The target is a bacterial CdiA-CT RNase A domain-containing protein from Streptomycetaceae.

Target sequence: MRTRSATYPDRETAQWATQQVVTANEQLIHRWLAQSTRARLSIEAAWPARQEPVGRVLLQAMMLAGREPVEVRAARVVLRRDPARPHGFAVHATFPIHL

Starting minibinder sequence: DPIFLMQAEELLRYLDYEIYELEGARFSPRDARRARRLRRRLRSRRFRRALRRLRRFVRGGGRVSARDIAVVAAASFDLQDFFFDLENFLLRRD

Predicted starting complex, target first:
Amino acid sequence: MRTRSATYPDRETAQWATQQVVTANEQLIHRWLAQSTRARLSIEAAWPARQEPVGRVLLQAMMLAGREPVEVRAARVVLRRDPARPHGFAVHATFPIHL
Amino acid sequence: DPIFLMQAEELLRYLDYEIYELEGARFSPRDARRARRLRRRLRSRRFRRALRRLRRFVRGGGRVSARDIAVVAAASFDLQDFFFDLENFLLRRD
């Protein structure tokens, strides 16, 4: 089921979640940079024990049913290659997700 | 609203990269139909209006009347909807 809207509650949460997703996937990122020709990498992480949600998501099925967005504790980051950056990549997109 | 401004700025940046890829890429015959549908949405009056509204909001530093915030929120929703469809397509293409 497709996501129609996803929002972080504040800048600090967006920055925290983005950094955590990147940190949790460092090995996958290194392999992507070294061994793959794909322009983008999609990575994710979840924090099911976190007391505060990291964002809100509206799925298509929920929208059609007239429901409000749900609070979520996971995020996805899309990276792009960027040779000008010290680490060889930049954050292309970051958003909370419903797993 | 500073949070809404940040989200609008990021959304417009994401869209610029993905639209550039959609318009410039060659697609297999299997993907060509969906690519054409997405390109038609990109050219639509509804999408162009949403894009213009969100760009104006960002250029104005996020300052709008309470009356206009709902219009900007609707534009943001339309652009997010398109972004998730386009992102999903680009990640899964051949």
């Amino acid at each position: 089921m497709r996501t129609r809207s996803a929002t972080y509650p504040d800048r600090e949460t967006a920055q925290w979640a983005t950094q955590q997703v990147v940190t949790a996937n460092e090995q996958l990122i290194h392999r992507w940079l070294a061994q793959s020709t794909r322009a983008r990498l999609s990575i994710e992480a979840a924090w099911p024990a976190r007391q505060e949600p990291v964002g809100r998501v509206l799925l298509q099925a929920m929208m059609l049913a007239g429901r409000e967005p749900v609070e979520v504790r996971a995020a996805r980051v899309v990276l792009r290659r960027d040779p000008a950056r010290p680490h060889g990549f930049a954050v292309h997109a970051t958003f909370p997700i419903h797993l | 609203d500073p949070i809404f401004l940040m989200q609008a700025e990021e959304l417009l940046r994401y869209l610029d990269y993905e639209i550039y890829e959609l318009e410039g890429a060659r697609f297999s015959p299997r993907d060509a139909r969906r690519a054409r549908r997405l390109r038609r949405r990109l050219r639509s009056r509804r999408f162009r209006r949403a894009l213009r509204r969100l760009r104006r909001f960002v250029r104005g530093g996020g300052r709008v009347s309470a009356r206009d915030i709902a219009v900007v929120a609707a534009a943001s929703f339309d652009l997010q909807d398109f972004f998730f469809d386009l992102e999903n397509f680009l990640l899964r293409r051949d």

All structures and binding outcomes described here are predicted by computation, not measured.

The first candidate carries F77V, in binder helix 4, where Phe77 lies against the target's Arg4, Ser5, Leu58 and Met63. The predicted effect on binding is a probable impairment. The variant cannot be placed on the target with confidence, perhaps because a short, branched valine cannot span the surface the ring covers. The starting design remains the parent.

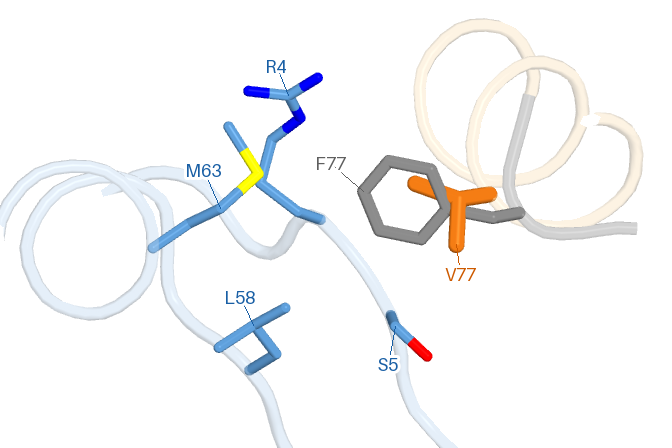
F77V beside target Arg4, Ser5, Leu58 and Met63, with the old side chain in gray, the new one in orange and target residues in blue. Dashes in these pictures mark polar contacts in a single prediction; the text goes by what most predictions agree on, which may be fewer bonds.

Y17W changes a helix 1 tyrosine that hydrogen-bonds to target Arg80 and rests against both it and His92. The binder's modelled hold on the target is looser, and the mutation is dropped. No reliable binding mode emerges. Tryptophan is bulkier and lacks the hydroxyl, and either difference could be responsible.

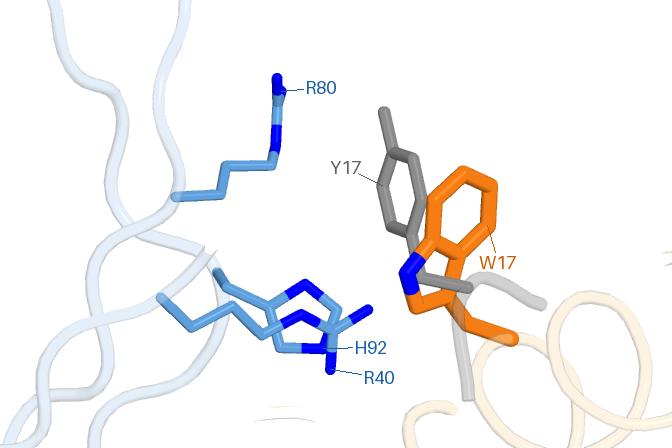
Y17W with target Arg40, Arg80 and His92.

M6F and D94Q come together. Met6, in helix 1, touches target Arg11, while Asp94, in the binder's terminal loop, has no stable partner. The pair is predicted to strengthen the interaction, and this candidate becomes the parent. Phe6 meets target Asp10 as well as Arg11, and Gln94 touches target Arg38 and hydrogen-bonds to the Arg40 backbone. Elsewhere, binder Phe83 gains target Ala93, and binder Tyr14 loses target His92. Both mutations add contacts, so this comparison cannot divide the credit.

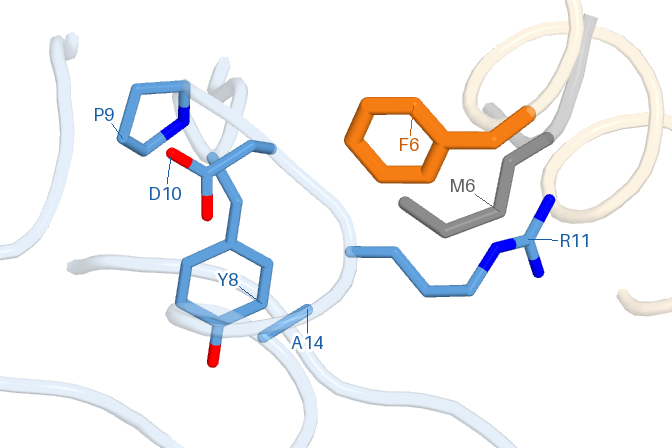
M6F with target Tyr8, Pro9, Asp10, Arg11 and Ala14.

F6K and R13Q both alter helix 1, where Phe6 rests on target Asp10 and Arg11, and Arg13 only grazes target Val91 and His92. In the prediction, the pair seems to hurt binding badly, and neither is kept. The variant has no dependable placement. Trading a ring for a positive charge beside Arg11 is a plausible cause, though R13Q may contribute.

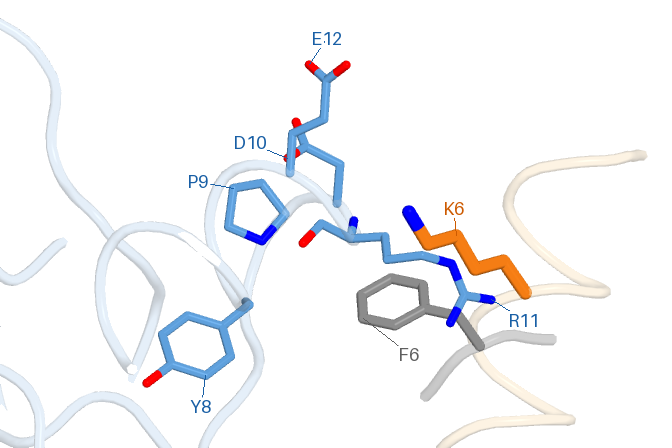
F6K laid onto the parent's pose, near target Pro9, Asp10 and Arg11.

Q80F replaces a helix 4 glutamine that lies against target Ser5 and hydrogen-bonds to it and to the Ala6 backbone. This variant is expected to be a far weaker binder than the parent, which stays. Its position on the target is unresolved. A phenyl ring cannot make those hydrogen bonds and would probably cover polar groups on the target strand without satisfying them.

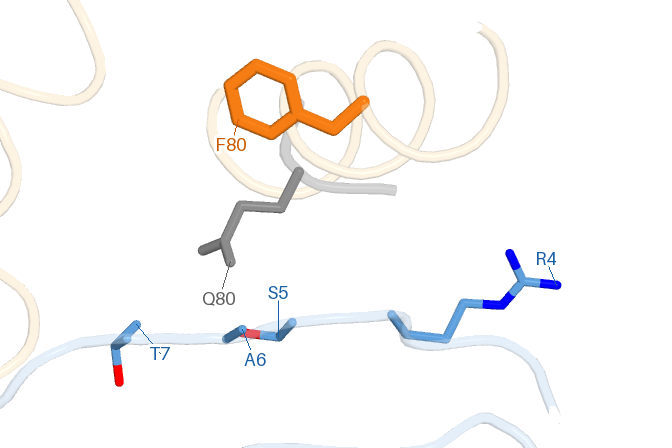
Q80F laid onto the parent's pose, with target Arg4, Ser5, Ala6 and Thr7.

F84E falls one turn further along helix 4, where Phe84 contacts target Thr3, Arg4, Ser5 and Phe95. Carrying it, the binder is greatly impaired in predicted binding, and the parent is retained. No convincing complex forms in the model. Glutamate likely gives up the aromatic packing on Phe95 and puts a charge where water has limited access.

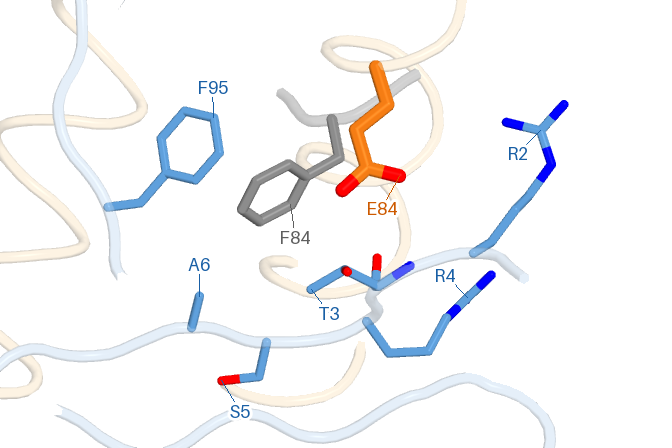
F84E among target Thr3, Arg4, Ser5 and Phe95.

D81S changes the helix 4 aspartate that lies against target Arg4 and forms a salt bridge with it. The computed result is a probable improvement, and a large one, so this becomes the parent. Ser81 hydrogen-bonds to the Arg4 backbone, the two main chains also bond directly, and binder Tyr14 regains target His92. The smaller side chain may let the helix approach the strand more closely, which appears to be worth more than the charge pair.

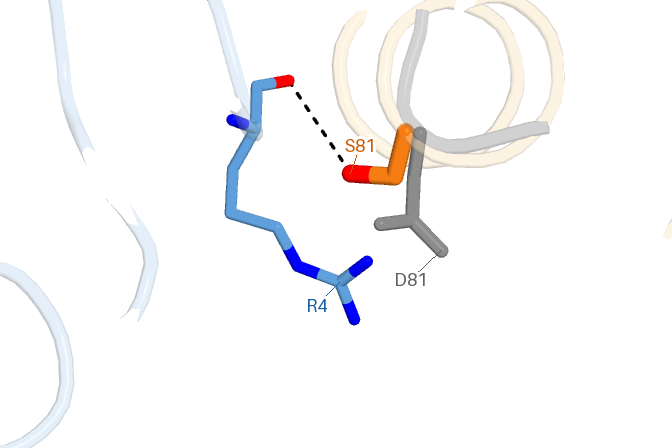
D81S beside target Arg4.

L91P sits near the end of helix 4, where Leu91 leans on target Arg40. The predicted hold on the target is much looser, and the parent keeps its leucine. The model gives no trustworthy arrangement. Proline offers less nonpolar reach and has no backbone amide hydrogen, so it may distort the helix as well as lose the contact.

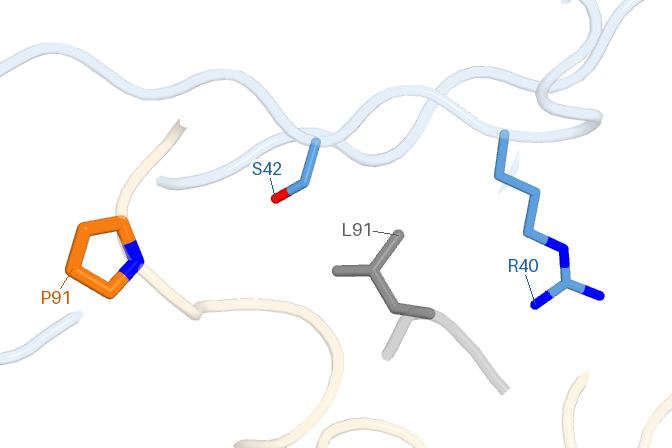
L91P laid onto the parent's pose, with target Arg40 and Ser42.

E18Y and L91D change two neighbours of target Arg40. Glu18, in helix 1, forms a salt bridge with it and also touches and hydrogen-bonds to target His92, while binder Leu91 rests against the arginine. Together they sharply weaken the modelled interaction, and both are discarded. No bound position can be assigned with confidence. The lost salt bridge, the tyrosine's bulk and the lost leucine packing could each play a part.

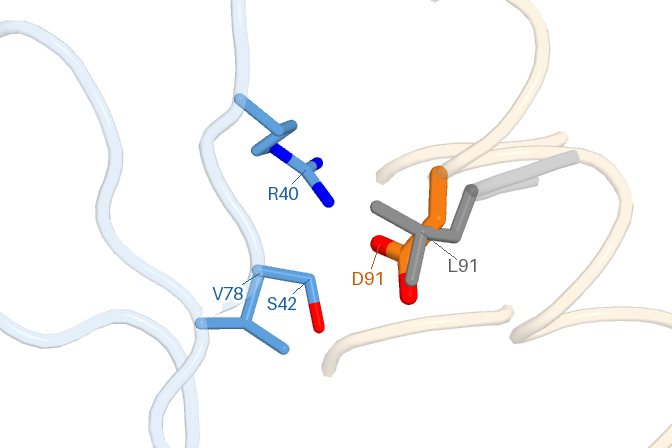
L91D with target Arg40, Ser42 and Val78.

F84Y adds a hydroxyl to binder Phe84, which in this parent contacts target Thr3, Ser5, Ala6 and Phe95. It seems to hurt predicted binding severely and is not carried forward. Tyr84 still reaches Thr3, Ser5 and Phe95, but no longer Ala6. That small difference hardly explains so large a drop, though the hydroxyl may be costly to fit or bury here.

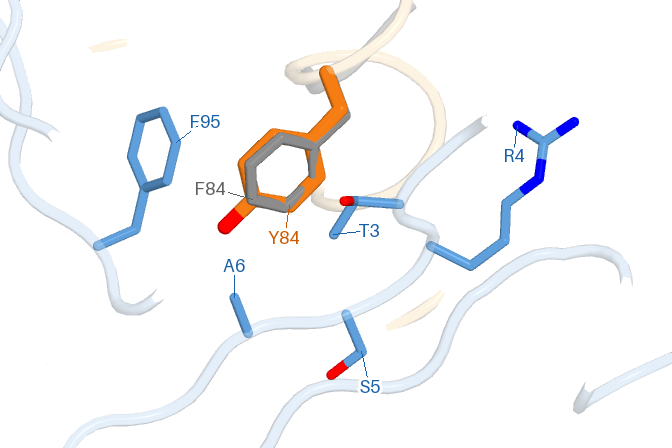
F84Y with target Thr3, Arg4, Ser5, Ala6 and Phe95.

Q80V is combined with F84Y, altering both the glutamine bonded to target Ser5 and Ala6 and the ring that lies on those residues, Thr3 and Phe95. The candidate is computed to be a much weaker binder than the parent and is set aside. It has no settled binding mode. Valine cannot supply the glutamine's hydrogen bonds, but F84Y is already damaging alone, so the cost of Q80V is unknown.

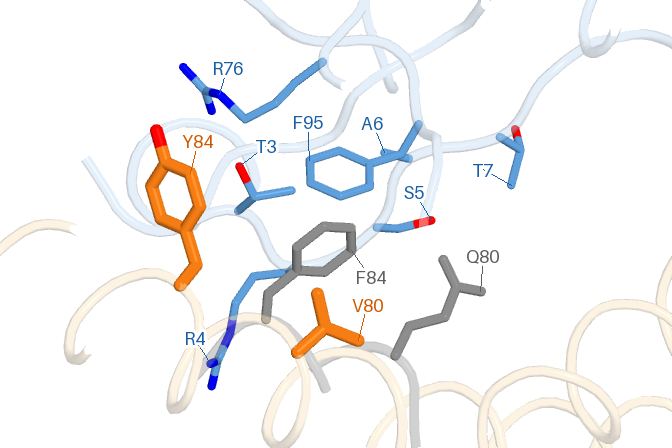
F84Y and Q80V laid onto the parent's pose, near target Thr3, Ser5, Ala6 and Phe95.

F77S comes with Q94D. Binder Phe77 covers target Arg4, Ser5, Leu58 and Met63, while binder Gln94 now touches target Arg40 and hydrogen-bonds to the backbone of Ala39 and Arg40. With both mutations, the binder is heavily impaired in modelled binding, and the parent stands. The docking is uncertain. Each change probably removes a separate attachment, with their shares unresolved here.

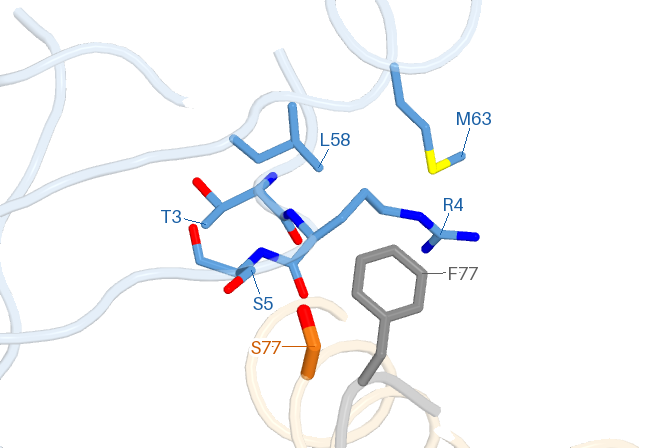
F77S laid onto the parent's pose, near target Arg4, Ser5, Leu58 and Met63.

E21D shortens a helix 1 glutamate that forms a salt bridge with target Arg40. The prediction is a probable impairment of large size, so Glu21 stays. The variant finds no reliable position on the target. Since the charge is unchanged, the likely problem is reach or geometry, with the carboxylate now one methylene closer to the helix.

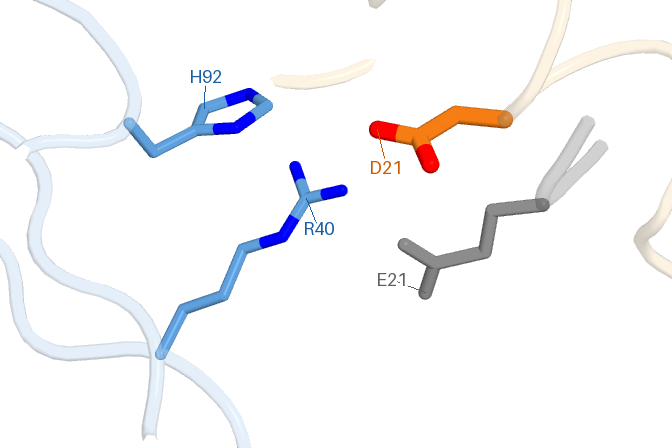
E21D laid onto the parent's pose, with target Arg40 and His92.

Q94D, on its own, replaces the terminal glutamine that bonds to the backbone of target Ala39 and Arg40. The computed hold is looser, and the glutamine is retained. Asp94 makes no lasting contact with the target, perhaps because it is shorter and its side chain cannot donate a hydrogen bond. This isolates a contribution from Gln94, while leaving that of its earlier companion, M6F, open.

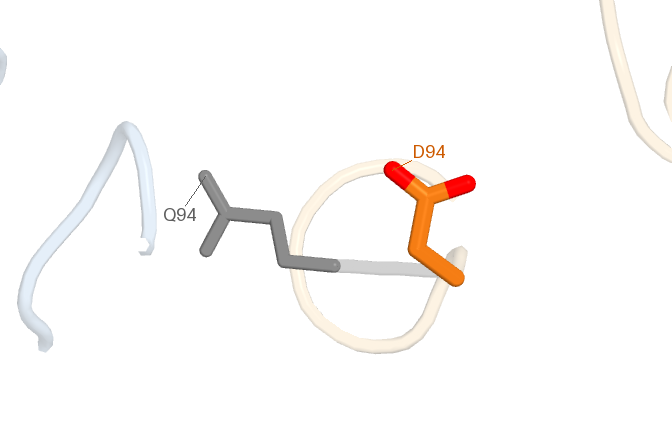
Q94D with the parent laid onto the variant's pose and no target residue close enough to be drawn.

Q80Y puts tyrosine in place of the binder glutamine that hydrogen-bonds to target Ser5 and the Ala6 backbone. It is predicted to weaken the interaction greatly and is dropped. No well-defined complex results. As with phenylalanine, the ring probably fits poorly against the strand, and a hydroxyl at its far end appears to be no substitute for the amide.

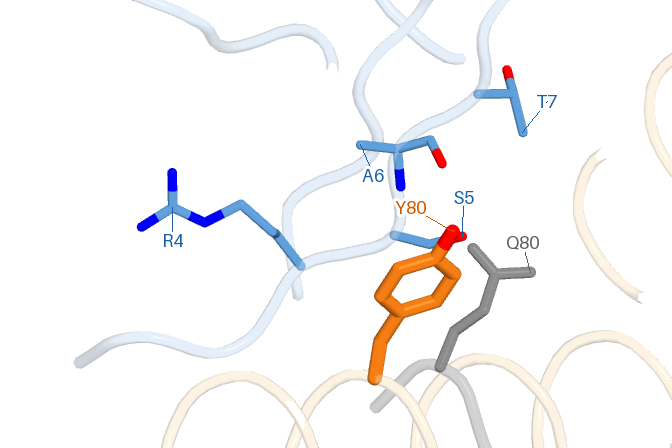
Q80Y with target Arg4, Ser5, Ala6 and Thr7.

E21K reverses the charge of binder Glu21, a salt-bridge partner of target Arg40. It seems to do great harm to modelled binding, leaving the parent in place. The bound arrangement is unclear. Lysine would remove the bridge and could repel the arginine. Taken with E21D, this suggests the position needs both negative charge and length.

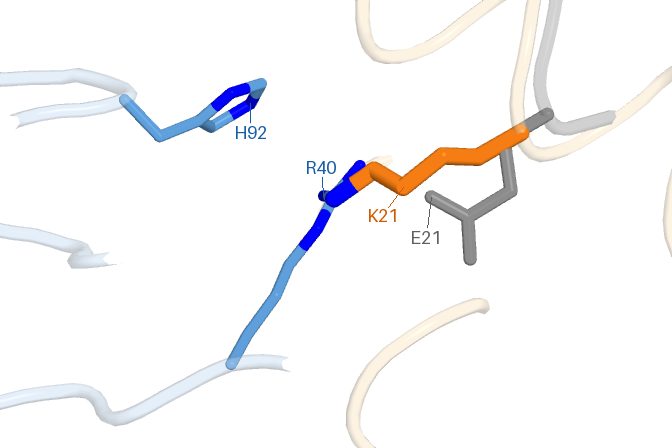
E21K laid onto the parent's pose, with target Arg40 and His92.

E87L changes a helix 4 glutamate that pairs with target Arg40 and lies against Val78. This variant is expected to bind far more weakly than the parent and is not kept. It cannot be docked with any assurance. Leucine might suit Val78, but it has no charge for Arg40, so the salt bridge is probably the more important role.

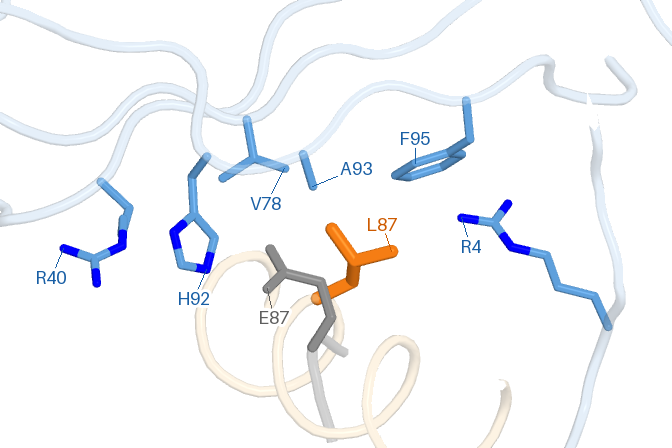
E87L near target Arg40, Val78, His92 and Phe95.

E18D shortens the helix 1 glutamate that bridges to target Arg40 and both touches and hydrogen-bonds to His92. Carrying it, the binder is much improved in predicted binding, and the mutation is kept. Asp18 preserves the salt bridge and the hydrogen bond but no longer presses against the histidine. Binder Glu87 gains a hydrogen bond to target His92, and binder Leu90 comes against Arg40. The shorter acid may give both helices room to settle around these target residues.

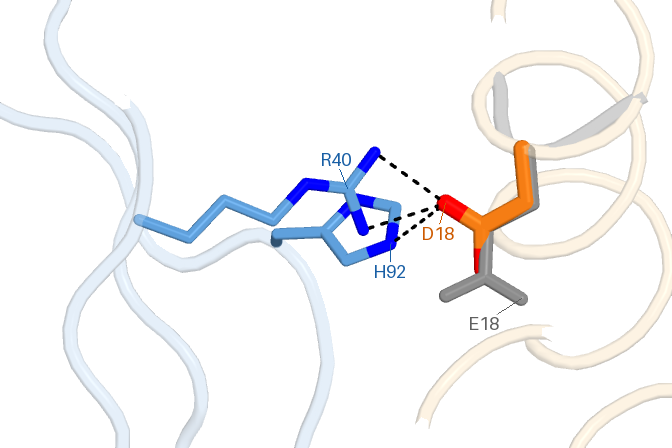
E18D with target Arg40 and His92.

The best design overall carries M6F, E18D, D81S and D94Q. It ranks far above the start in predicted binding, and its interface is modelled with confidence.

Final sequence: DPIFLFQAEELLRYLDYDIYELEGARFSPRDARRARRLRRRLRSRRFRRALRRLRRFVRGGGRVSARDIAVVAAASFDLQSFFFDLENFLLRRQ

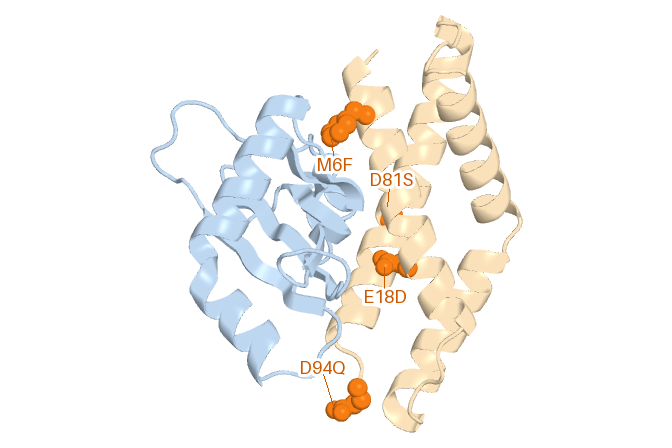
The whole final complex, with the target in pale blue, the binder in pale orange and the side chains that differ from the start as orange spheres.

The predictions favor a binder that presents helices 1 and 4, with closely fitted side chains along the target strand around Arg4 to Ala6. On the binder, that means phenylalanine at 77 to reach target Leu58 and Met63, glutamine at 80 for hydrogen bonds, a small serine at 81 against the target backbone, and phenylalanine at 84 against target Phe95.

Around target Arg40 and His92, they favor acids of particular lengths: aspartate at binder position 18 and glutamate at 21, along with Glu87. Binder Leu91 supplies nonpolar packing there, and Gln94 is preferred to aspartate at the terminus. Binder Phe6, beside target Arg11, is reasonable to keep, although it is never varied alone.

The substitutions to avoid, on these predictions, are a small residue at binder position 77, an aromatic ring at 80, an acid or even an added hydroxyl at 84, tryptophan at 17, proline at 91, and anything that removes an acid facing target Arg40. Conservative changes need checking one position at a time, since the same shortening from glutamate to aspartate is strongly favored at 18 and strongly disfavored at 21.